Q: The target is the transcriptional regulator SlyA from Eubacteriales.

Target sequence: MESNKYIDFVDMWNLIEATSTEFFYDRLAKIGLHRGQPKMLRFLGENDGCRQKDIADRFFLRAASVSGVLNTLEKQGLIERRQNPRSRRETLIYLTEQGKDKLVQVHKFYEEINELWFEDFSEDEYEDLMELLGKLQKSLEKQNQKEQEDKNR

Starting minibinder: MPVTPRQRELLRAALDYGSYDAVLAALEEDIDDDEDNGDRLYEMTEALHDAVIAIRRRGGTLEDAVAAFEAVREEYQ

Folding the sequences together gives this model.
């Protein structure tokens, strides 16, 4: 089992992505949402009244992409835009009461996914997995930061 | 306008993994990064991702995904 384990990891990650996409796609639609919307609702739950730029920066998204998703959330009555009282050119993004209710549904949706996906895991196994994934995420952040510093030279 | 090699690579990833981000990236290559394009980009991305998921479910090919990409691009020009 000591072949190139990093290639095996990439293959596993890609398989997890493909499988999770199919799982999420159907279930997300049942709560009336599309991909991209839950993460913005969650961000707004913690950052109510933020700028659209803050969302773009948080998720590494382009202005057109963020604008498109926010427009759909606004049409669904889940967010509202208010003019920044300190700057008329800047809008601030707020969850509506319907948006807060939808966010509760989003949290429950993720809880249900955790129950289904980790049904065969012990609590210790889940905690170990999350710890190791956290270590990987930090390693990736370190490498990305190093590459950004190289580009800025 | 022809589908670029990078767009084909992104459509391959979208087909293989169901990747929404790959669909978005392929479409972003043809669309100016302007908030006024947000609705069009969103609708195109949703339409193409739906098509890619359907293609994946029936065991379709990269050329099916390319055709879907071209059809979405023509519908929303």
């Amino acid at each position: 089992m000591e072949s190139n384990k990093y290639i095996d990891f990439v293959d596993m990650w890609n398989l997890i992505e493909a499988t999770s996409t199919e799982f999420f796609y159907d279930r997300l639609a049942k709560i009336g949402l599309h991909r991209g919307q839950p993460k913005m609702l969650r961000f707004l739950g913690e950052n109510d009244g933020c700028r659209q730029k803050d969302i773009a920066d948080r998720f590494f998204l382009r202005a057109a992409s963020v604008s498109g998703v926010l427009n759909t959330l606004e049409k669904q009555g889940l967010i509202e835009r208010r003019q920044n009282p300190r700057s008329r050119r800047e809008t601030l993004i707020y969850l509506t009461e319907q948006g807060k209710d939808k966010l509760v549904q989003v949290h429950k949706f993720y809880e249900e996914i955790n129950e289904l996906w980790f049904e065969d895991f012990s609590e210790d196994e889940y905690e170990d997995l999350m710890e190791l994934l956290g270590k990987l995420q930090k390693s990736l952040e370190k490498q990305n930061q190093k590459e950004q510093e190289d580009k800025n030279r | 306008m022809p589908v670029t090699p990078r767009q084909r690579e992104l459509l391959r990833a979208a087909l293989d993994y169901g990747s929404y981000d790959a669909v978005l990236a392929a479409l972003e290559e043809d669309i100016d990064d302007d908030e006024d394009n947000g609705d069009r980009l969103y609708e195109m991305t949703e339409a193409l991702h739906d098509a890619v998921i359907a293609i994946r479910r029936r065991g379709g090919t990269l050329e099916d995904a390319v055709a879907a990409f071209e059809a979405v691009r023509e519908e929303y020009q």

A: All structures and binding effects here are predictions from scoring modelled interfaces, not measurements.

Q: What does p.Tyr17Val do in the binder's first helix?

A: Predicted binding is essentially unchanged, so the starting design remains the parent. Tyr17 lies against the target's Asn14, Glu17 and Ala18 and hydrogen-bonds to Asn14. Valine gives up that bond but touches the same residues and keeps the backbone hydrogen bond to the target's Thr21. The ring and its hydroxyl appear dispensable.

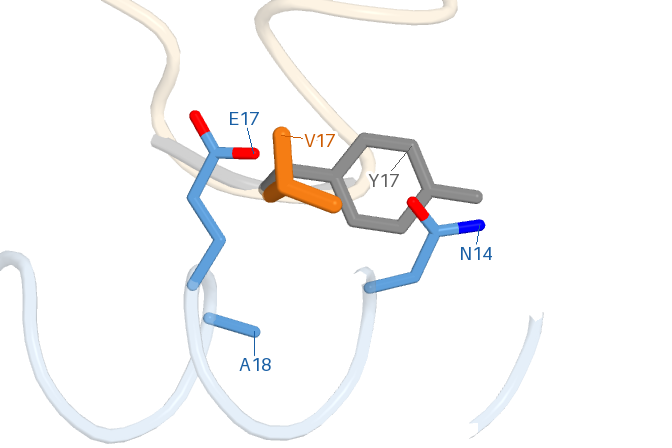
The p.Tyr17Val swap beside Asn14, Glu17 and Ala18, with the old side chain gray, the new one orange and target residues blue. Dashes in these pictures mark polar contacts in a single prediction; only those that persist from model to model count as bonds in the text.

Q: And p.Glu35Tyr, in the third helix?

A: This mutant scores below the parent. Glu35 hydrogen-bonds to the target's Gln52, rests against Ala63 and Ser67, and bonds to Ser67 through its backbone. With tyrosine, the complex cannot be modelled reliably, so its contacts are unknown. A rigid ring may be a poor substitute for a flexible polar side chain here.

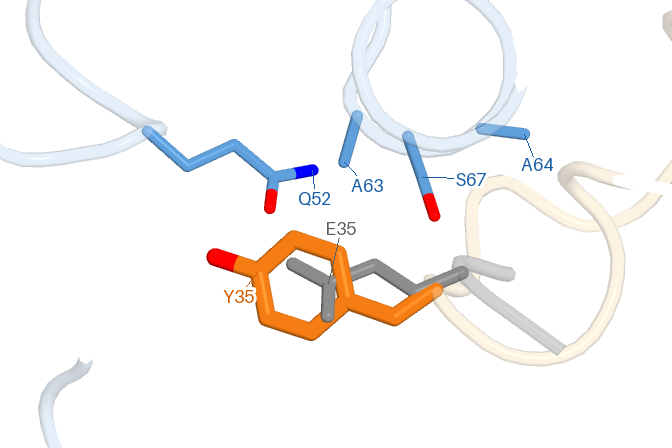
The p.Glu35Tyr swap with the target's Gln52, Ala63, Ala64 and Ser67.

Q: How about p.Asp33Asn, in the loop before that helix?

A: It makes no real difference to predicted binding, and the parent stays. Asp33 forms a salt bridge with the target's Arg62 and hydrogen-bonds to the backbone of Ala63 and Ala64. Asparagine, similar in shape but neutral, loses the bridge while still touching Arg62 and making the backbone bonds. That suggests the charge is not essential.

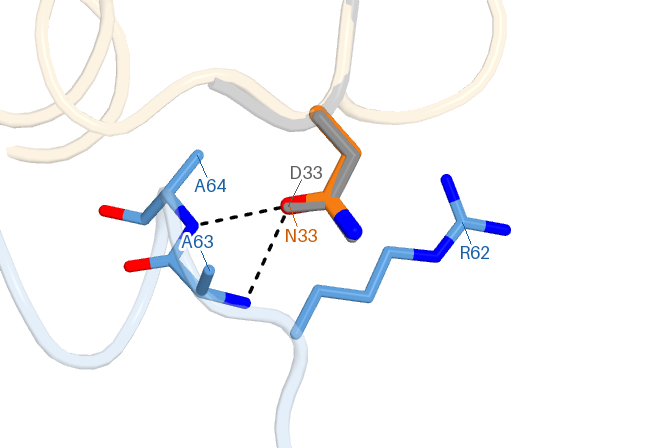
The p.Asp33Asn swap with the target's Arg62, Ala63 and Ala64.

Q: What happens with p.Arg57Tyr, far along the third helix?

A: The swap is expected to hurt binding. Arg57 forms salt bridges with the target's Glu22 and Asp26, an acidic patch well suited to a long, positive side chain. Tyrosine has no charge to offer, which is a plausible cause, although the mutant's placement on the target is too uncertain to confirm it.

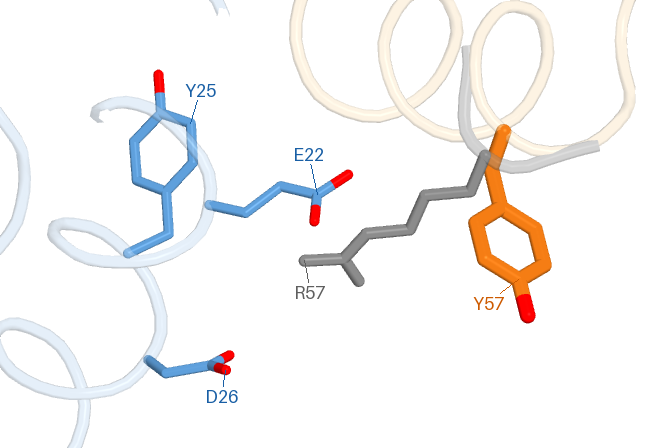
The p.Arg57Tyr swap with the target's Glu22, Tyr25 and Asp26.

Q: What about p.Glu46Gln, in the middle of the same helix?

A: Predicted binding is improved, and this mutant becomes the parent. Glu46 touches the target's His34 and hydrogen-bonds to it. Glutamine keeps the touch without the bond, and the binder's Tyr42 now bonds to His34 instead. A neutral amide may be easier to shield from water than a carboxylate, but the exchange of bonding partners does not clearly explain the gain.

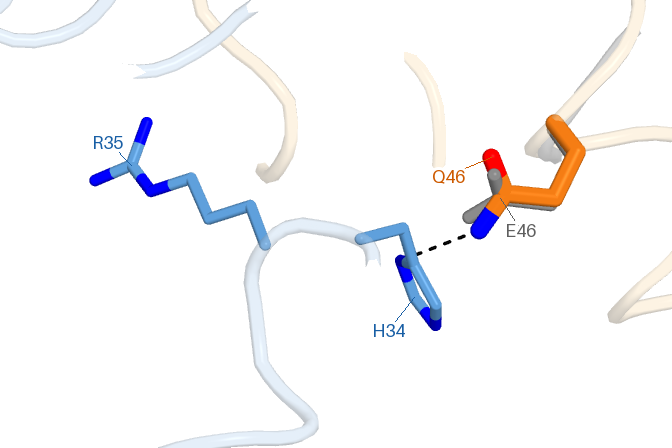
The p.Glu46Gln swap with the target's His34 and Arg35.

Q: On that parent, what does p.Arg57Glu do?

A: It is predicted to diminish binding. The salt bridges to the target's Glu22 and Asp26 vanish, and the new glutamate puts a negative charge right beside Glu22. The binder's Gln46 also loses contact with the target's His34, and its Ile53 with Tyr25. Together with the tyrosine result, this points to a preference for positive charge here.

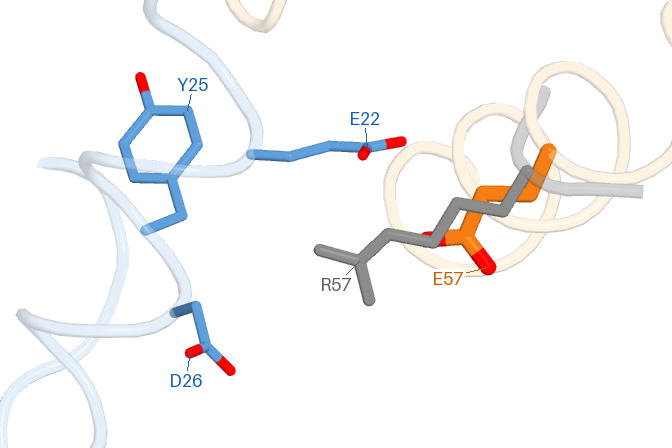
The p.Arg57Glu swap with the target's Glu22, Tyr25 and Asp26.

Q: How does p.Asp39Tyr fare, early in the third helix?

A: Predicted binding is much weaker. Asp39 sits against the target's Asn71, hydrogen-bonds to it and forms a salt bridge with Lys75, so a short acid suits both neighbors. Tyrosine removes the charge and adds considerable bulk. No dependable bound arrangement emerges, leaving it unclear which change matters more.

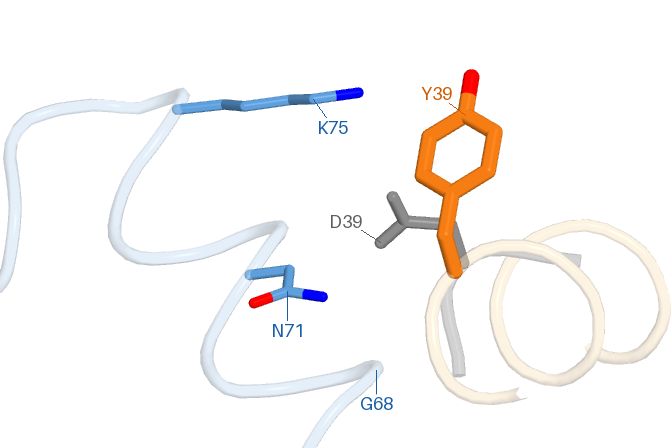
The p.Asp39Tyr swap with the target's Gly68, Asn71 and Lys75.

Q: And p.Tyr42Ser, one turn further on?

A: It scores level with the parent and is not kept. Tyr42 covers the target's Gly68, Val69 and Thr72 and hydrogen-bonds to His34 and Gln37. Serine keeps only the Gly68 and Thr72 partners, bonding to the backbone of the first and to the second. Elsewhere, the binder's Tyr20 meets the target's Gly36, Asp50 leans on Tyr25, and Arg56 bonds to the Ala18 backbone. These gains may offset the missing ring.

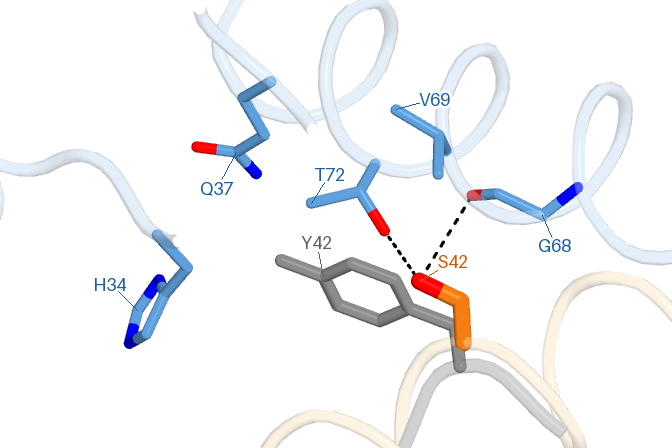
The p.Tyr42Ser swap with the target's His34, Gln37, Gly68, Val69 and Thr72.

Q: Back in the loop, what comes of p.Asp33Ala?

A: The mutant scores far below the parent. Alanine still touches the target's Arg62, but it loses the salt bridge and the contact with Ala63, and only a hydrogen bond between its own backbone and that of Ala64 remains. Since asparagine does without the bridge, the likely cause is the loss of side-chain hydrogen bonding to the target's backbone.

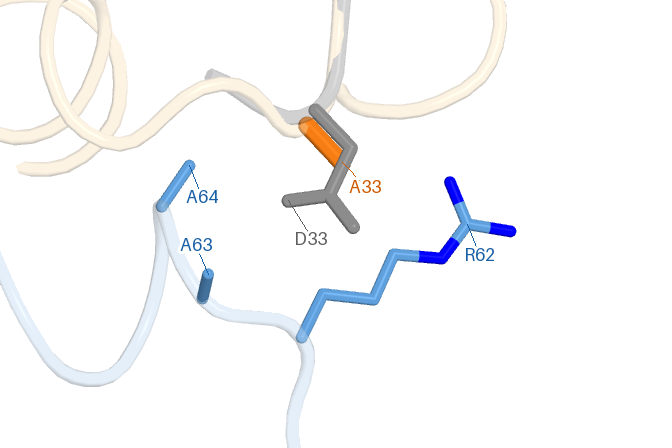
The p.Asp33Ala swap with the target's Arg62, Ala63 and Ala64.

Q: And p.Asp33Glu at the same position?

A: Predicted binding is reduced. Glutamate preserves the salt bridge with the target's Arg62, yet like alanine it lets go of Ala63 and bonds to Ala64 only backbone to backbone. Its extra methylene probably carries the carboxylate past the spot that aspartate and asparagine reach. Length and hydrogen-bond geometry seem to count for more than charge.

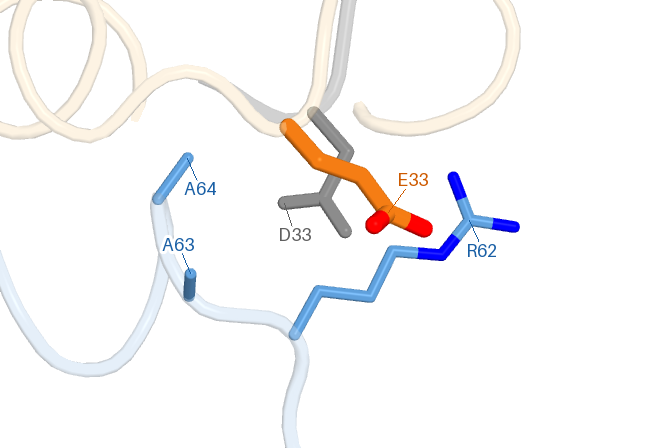
The p.Asp33Glu swap with the target's Arg62, Ala63 and Ala64.

Q: What is the result of p.Asp39Leu?

A: Binding is predicted to be weaker. Leucine can neither hydrogen-bond to the target's Asn71 nor pair with Lys75, and it only grazes Gly68, Asn71 and Thr72. The binder's Gln46 gains a bond to the target's Arg35 backbone, while its Ile53 loses Tyr25. As with tyrosine, a more hydrophobic side chain appears unable to replace the acid's polar interactions.

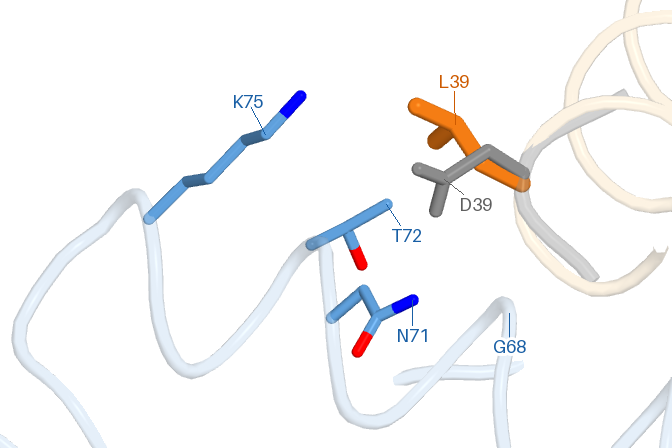
The p.Asp39Leu swap with the target's Gly68, Asn71, Thr72 and Lys75.

Q: What does p.Leu41Phe do, also in the third helix?

A: It is expected to hurt binding. Both side chains nestle against the target's Ala64 and Ser65, but the surroundings change. The binder gains a salt bridge from Asp21 to the target's Lys39, a contact from Leu24 to Leu61, and a bond from Glu28 to the Arg62 backbone. It loses Glu28's salt bridge to Arg62 and the contacts of Gln46 with His34 and Ile53 with Tyr25. The larger ring may nudge the binder into a poorer overall fit.

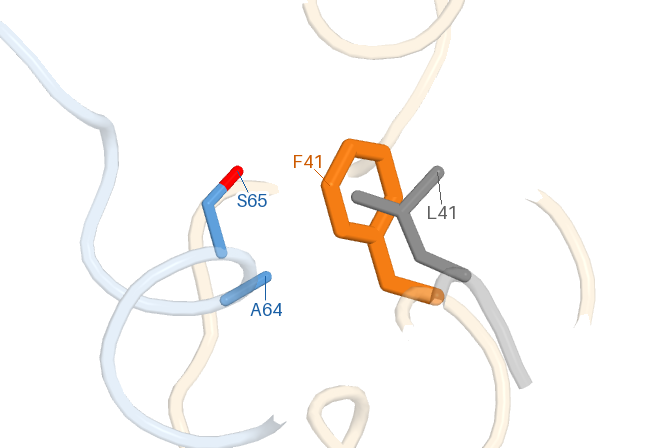
The p.Leu41Phe swap with the target's Ala64 and Ser65.

Q: How does p.Tyr42Ile compare?

A: Predicted binding holds steady, and the parent is retained. Isoleucine stays against the target's Gly68 and Val69 but gives up Thr72 and the hydrogen bonds to His34 and Gln37. With serine also tolerated, tyrosine's long reach seems to bring little net benefit.

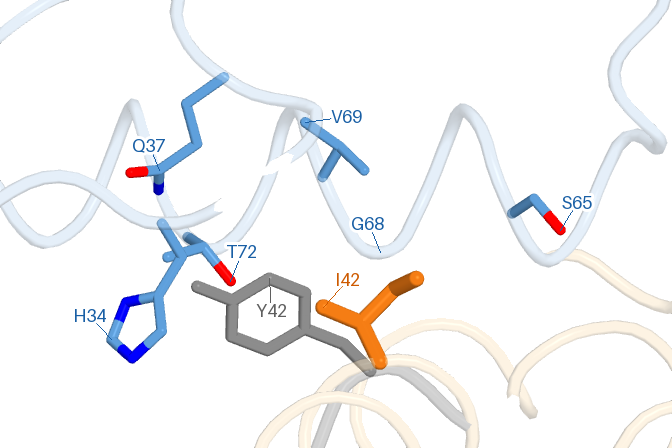
The p.Tyr42Ile swap with the target's His34, Gln37, Ser65, Gly68, Val69 and Thr72.

Q: And p.Tyr42Asp?

A: This one scores above the parent and takes its place, carrying Gln46 along. Aspartate drops the bonds to the target's His34 and Gln37, keeps touching Gly68 and Val69, and hydrogen-bonds to Thr72. The binder's Gly18 gains a backbone bond to the target's Thr21, Tyr20 meets Gly36, and Arg56 bonds to the Ala18 backbone, while Glu35 loses its backbone bond to Ser67.

Serine shares several of these gains without a predicted benefit, and isoleucine shares the Gly68 and Val69 contacts. Aspartate may succeed by combining a snug fit with the Thr72 bond, though that is only an inference.

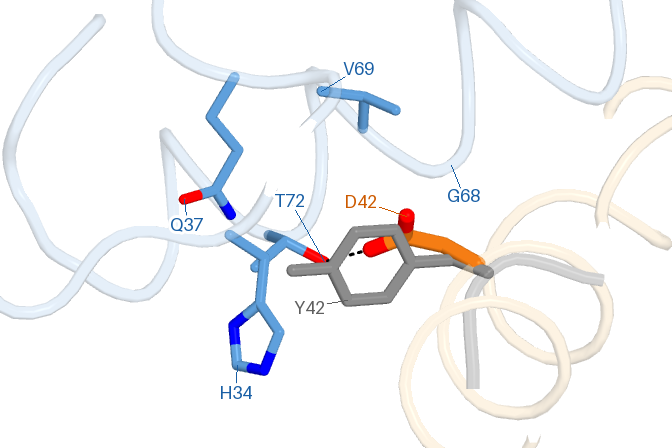
The p.Tyr42Asp swap with the target's His34, Gln37, Gly68, Val69 and Thr72.

Q: What follows from p.Val52Ile, later in the third helix?

A: It is predicted to diminish binding sharply. Val52 has no consistent contact with the target, and the isoleucine mutant yields no trustworthy complex, so contacts cannot explain the drop. One possibility is that the extra carbon disturbs the binder's own core.

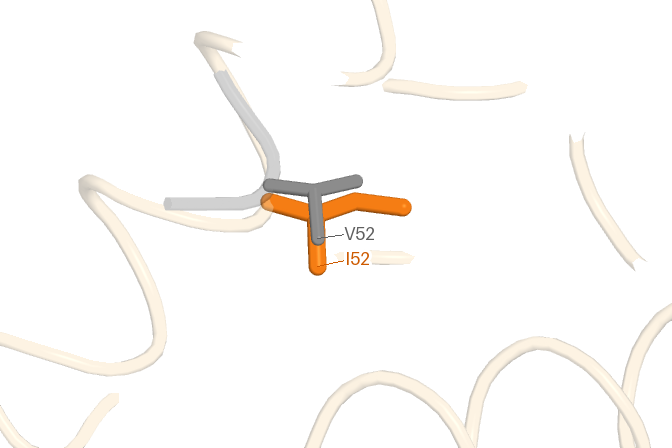
The p.Val52Ile swap, with no target residue close enough to be drawn.

Q: What about p.Ser19Leu, in the loop after the first helix?

A: Predicted binding is reduced. In the parent, Ser19 hydrogen-bonds to the target's Glu17, whereas leucine can only lean against it. The binder's Tyr17 also loses touch with Glu17, and its Gly18 loses the backbone bond to Thr21. A small hydroxyl probably suits this acidic neighbor better than a bulky hydrocarbon does.

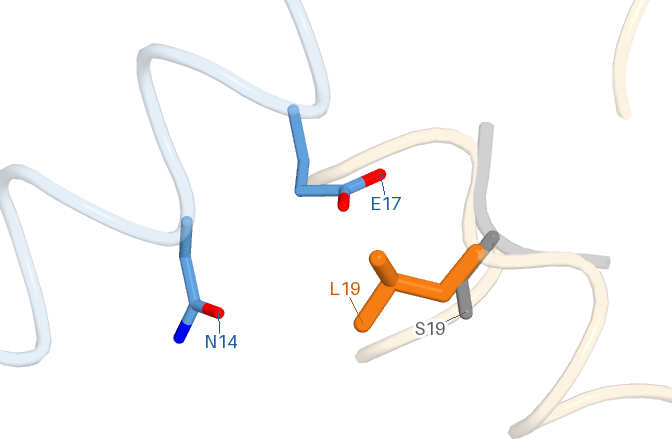
The p.Ser19Leu swap with the target's Asn14 and Glu17.

Q: How does p.His49Phe turn out, in the third helix?

A: It is predicted to boost binding and joins Gln46 and Asp42 in the new parent. In the previous parent, His49 only brushes the target's Tyr25 and Arg35. Phenylalanine settles against Tyr25, His34 and Arg35, so its larger, nonpolar ring plausibly fills this space better.

The binder also gains hydrogen bonds from Tyr20 to the target's Arg35 backbone, and from the backbones of Tyr17 and Glu35 to Ala18 and Ser67, respectively. Its Tyr17 loses the target's Glu17, and its Arg57 loses the salt bridge to Glu22.

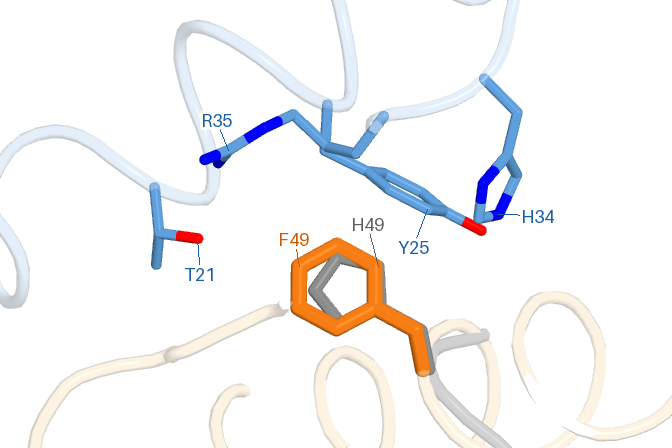
The p.His49Phe swap with the target's Thr21, Tyr25, His34 and Arg35.

Q: And p.Ile53Gln, a turn beyond it?

A: This mutant falls far below the parent in predicted binding. Ile53 lies against the target's Glu22 and Tyr25. Glutamine still touches Tyr25 and hydrogen-bonds to Glu22, while the binder's Ser19 bonds to the target's Glu17 and its Arg57 regains Glu22. However, the binder's Glu35 loses its contact with Ala63 and its bond to Ser67, and Arg56 loses its bond to the Ala18 backbone. The new polar interactions apparently cannot make up for these losses and for isoleucine's hydrophobic surface beside Tyr25.

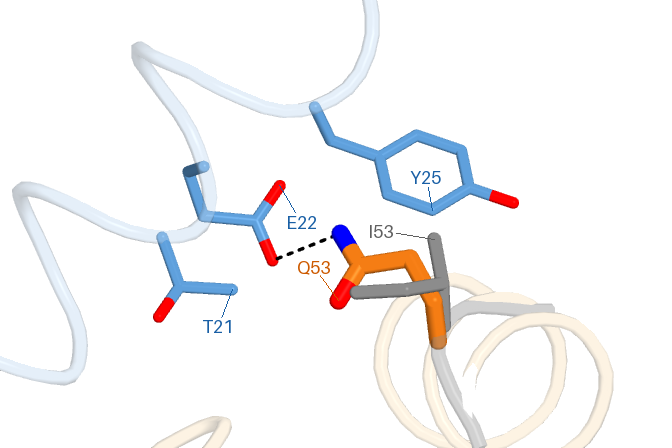
The p.Ile53Gln swap with the target's Thr21, Glu22 and Tyr25.

Q: Which design comes out best overall?

A: The one carrying p.Tyr42Asp/p.Glu46Gln/p.His49Phe. It scores far above the starting design, and its interface is modelled with confidence.

Final minibinder: MPVTPRQRELLRAALDYGSYDAVLAALEEDIDDDEDNGDRLDEMTQALFDAVIAIRRRGGTLEDAVAAFEAVREEYQ

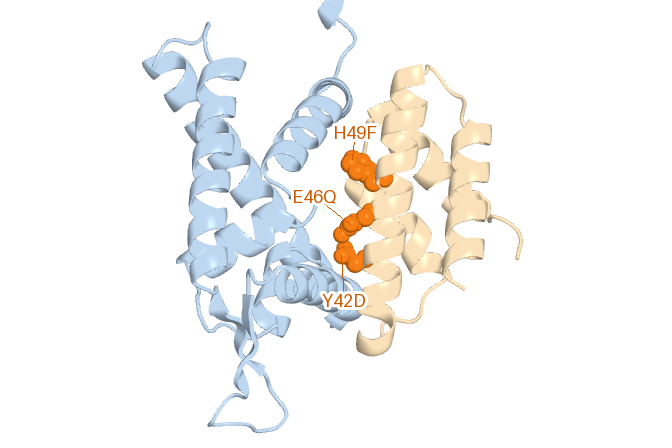
The whole final complex, with the target pale blue, the binder pale orange and the side chains that differ from the start as orange spheres.

Q: What does this target want from a binder?

A: The predictions favor a third helix that matches each patch it crosses. Around the target's Tyr25, they favor hydrophobic side chains: phenylalanine at binder position 49 and isoleucine at 53. Neutral glutamine at 46 suits the target's His34, and arginine at 57 suits the acidic patch around Asp26.

Toward the start of that helix, they favor polar residues: glutamate at 35 for the target's Gln52, aspartate at 39 for Asn71 and Lys75, and aspartate at 42 for Thr72, although 42 tolerates varied side chains. Loop position 33 needs the short reach of aspartate or asparagine to bond to the target's Ala63 and Ala64 backbone. Serine is preferred to leucine at 19, while 17 accepts either tyrosine or valine.

The models argue against tyrosine at 35, 39 or 57, leucine at 39, an acid at 57, glutamine at 53, and a shorter or longer side chain at 33. They also disfavor extra bulk at 41 and at 52, even though the latter makes no steady contact with the target.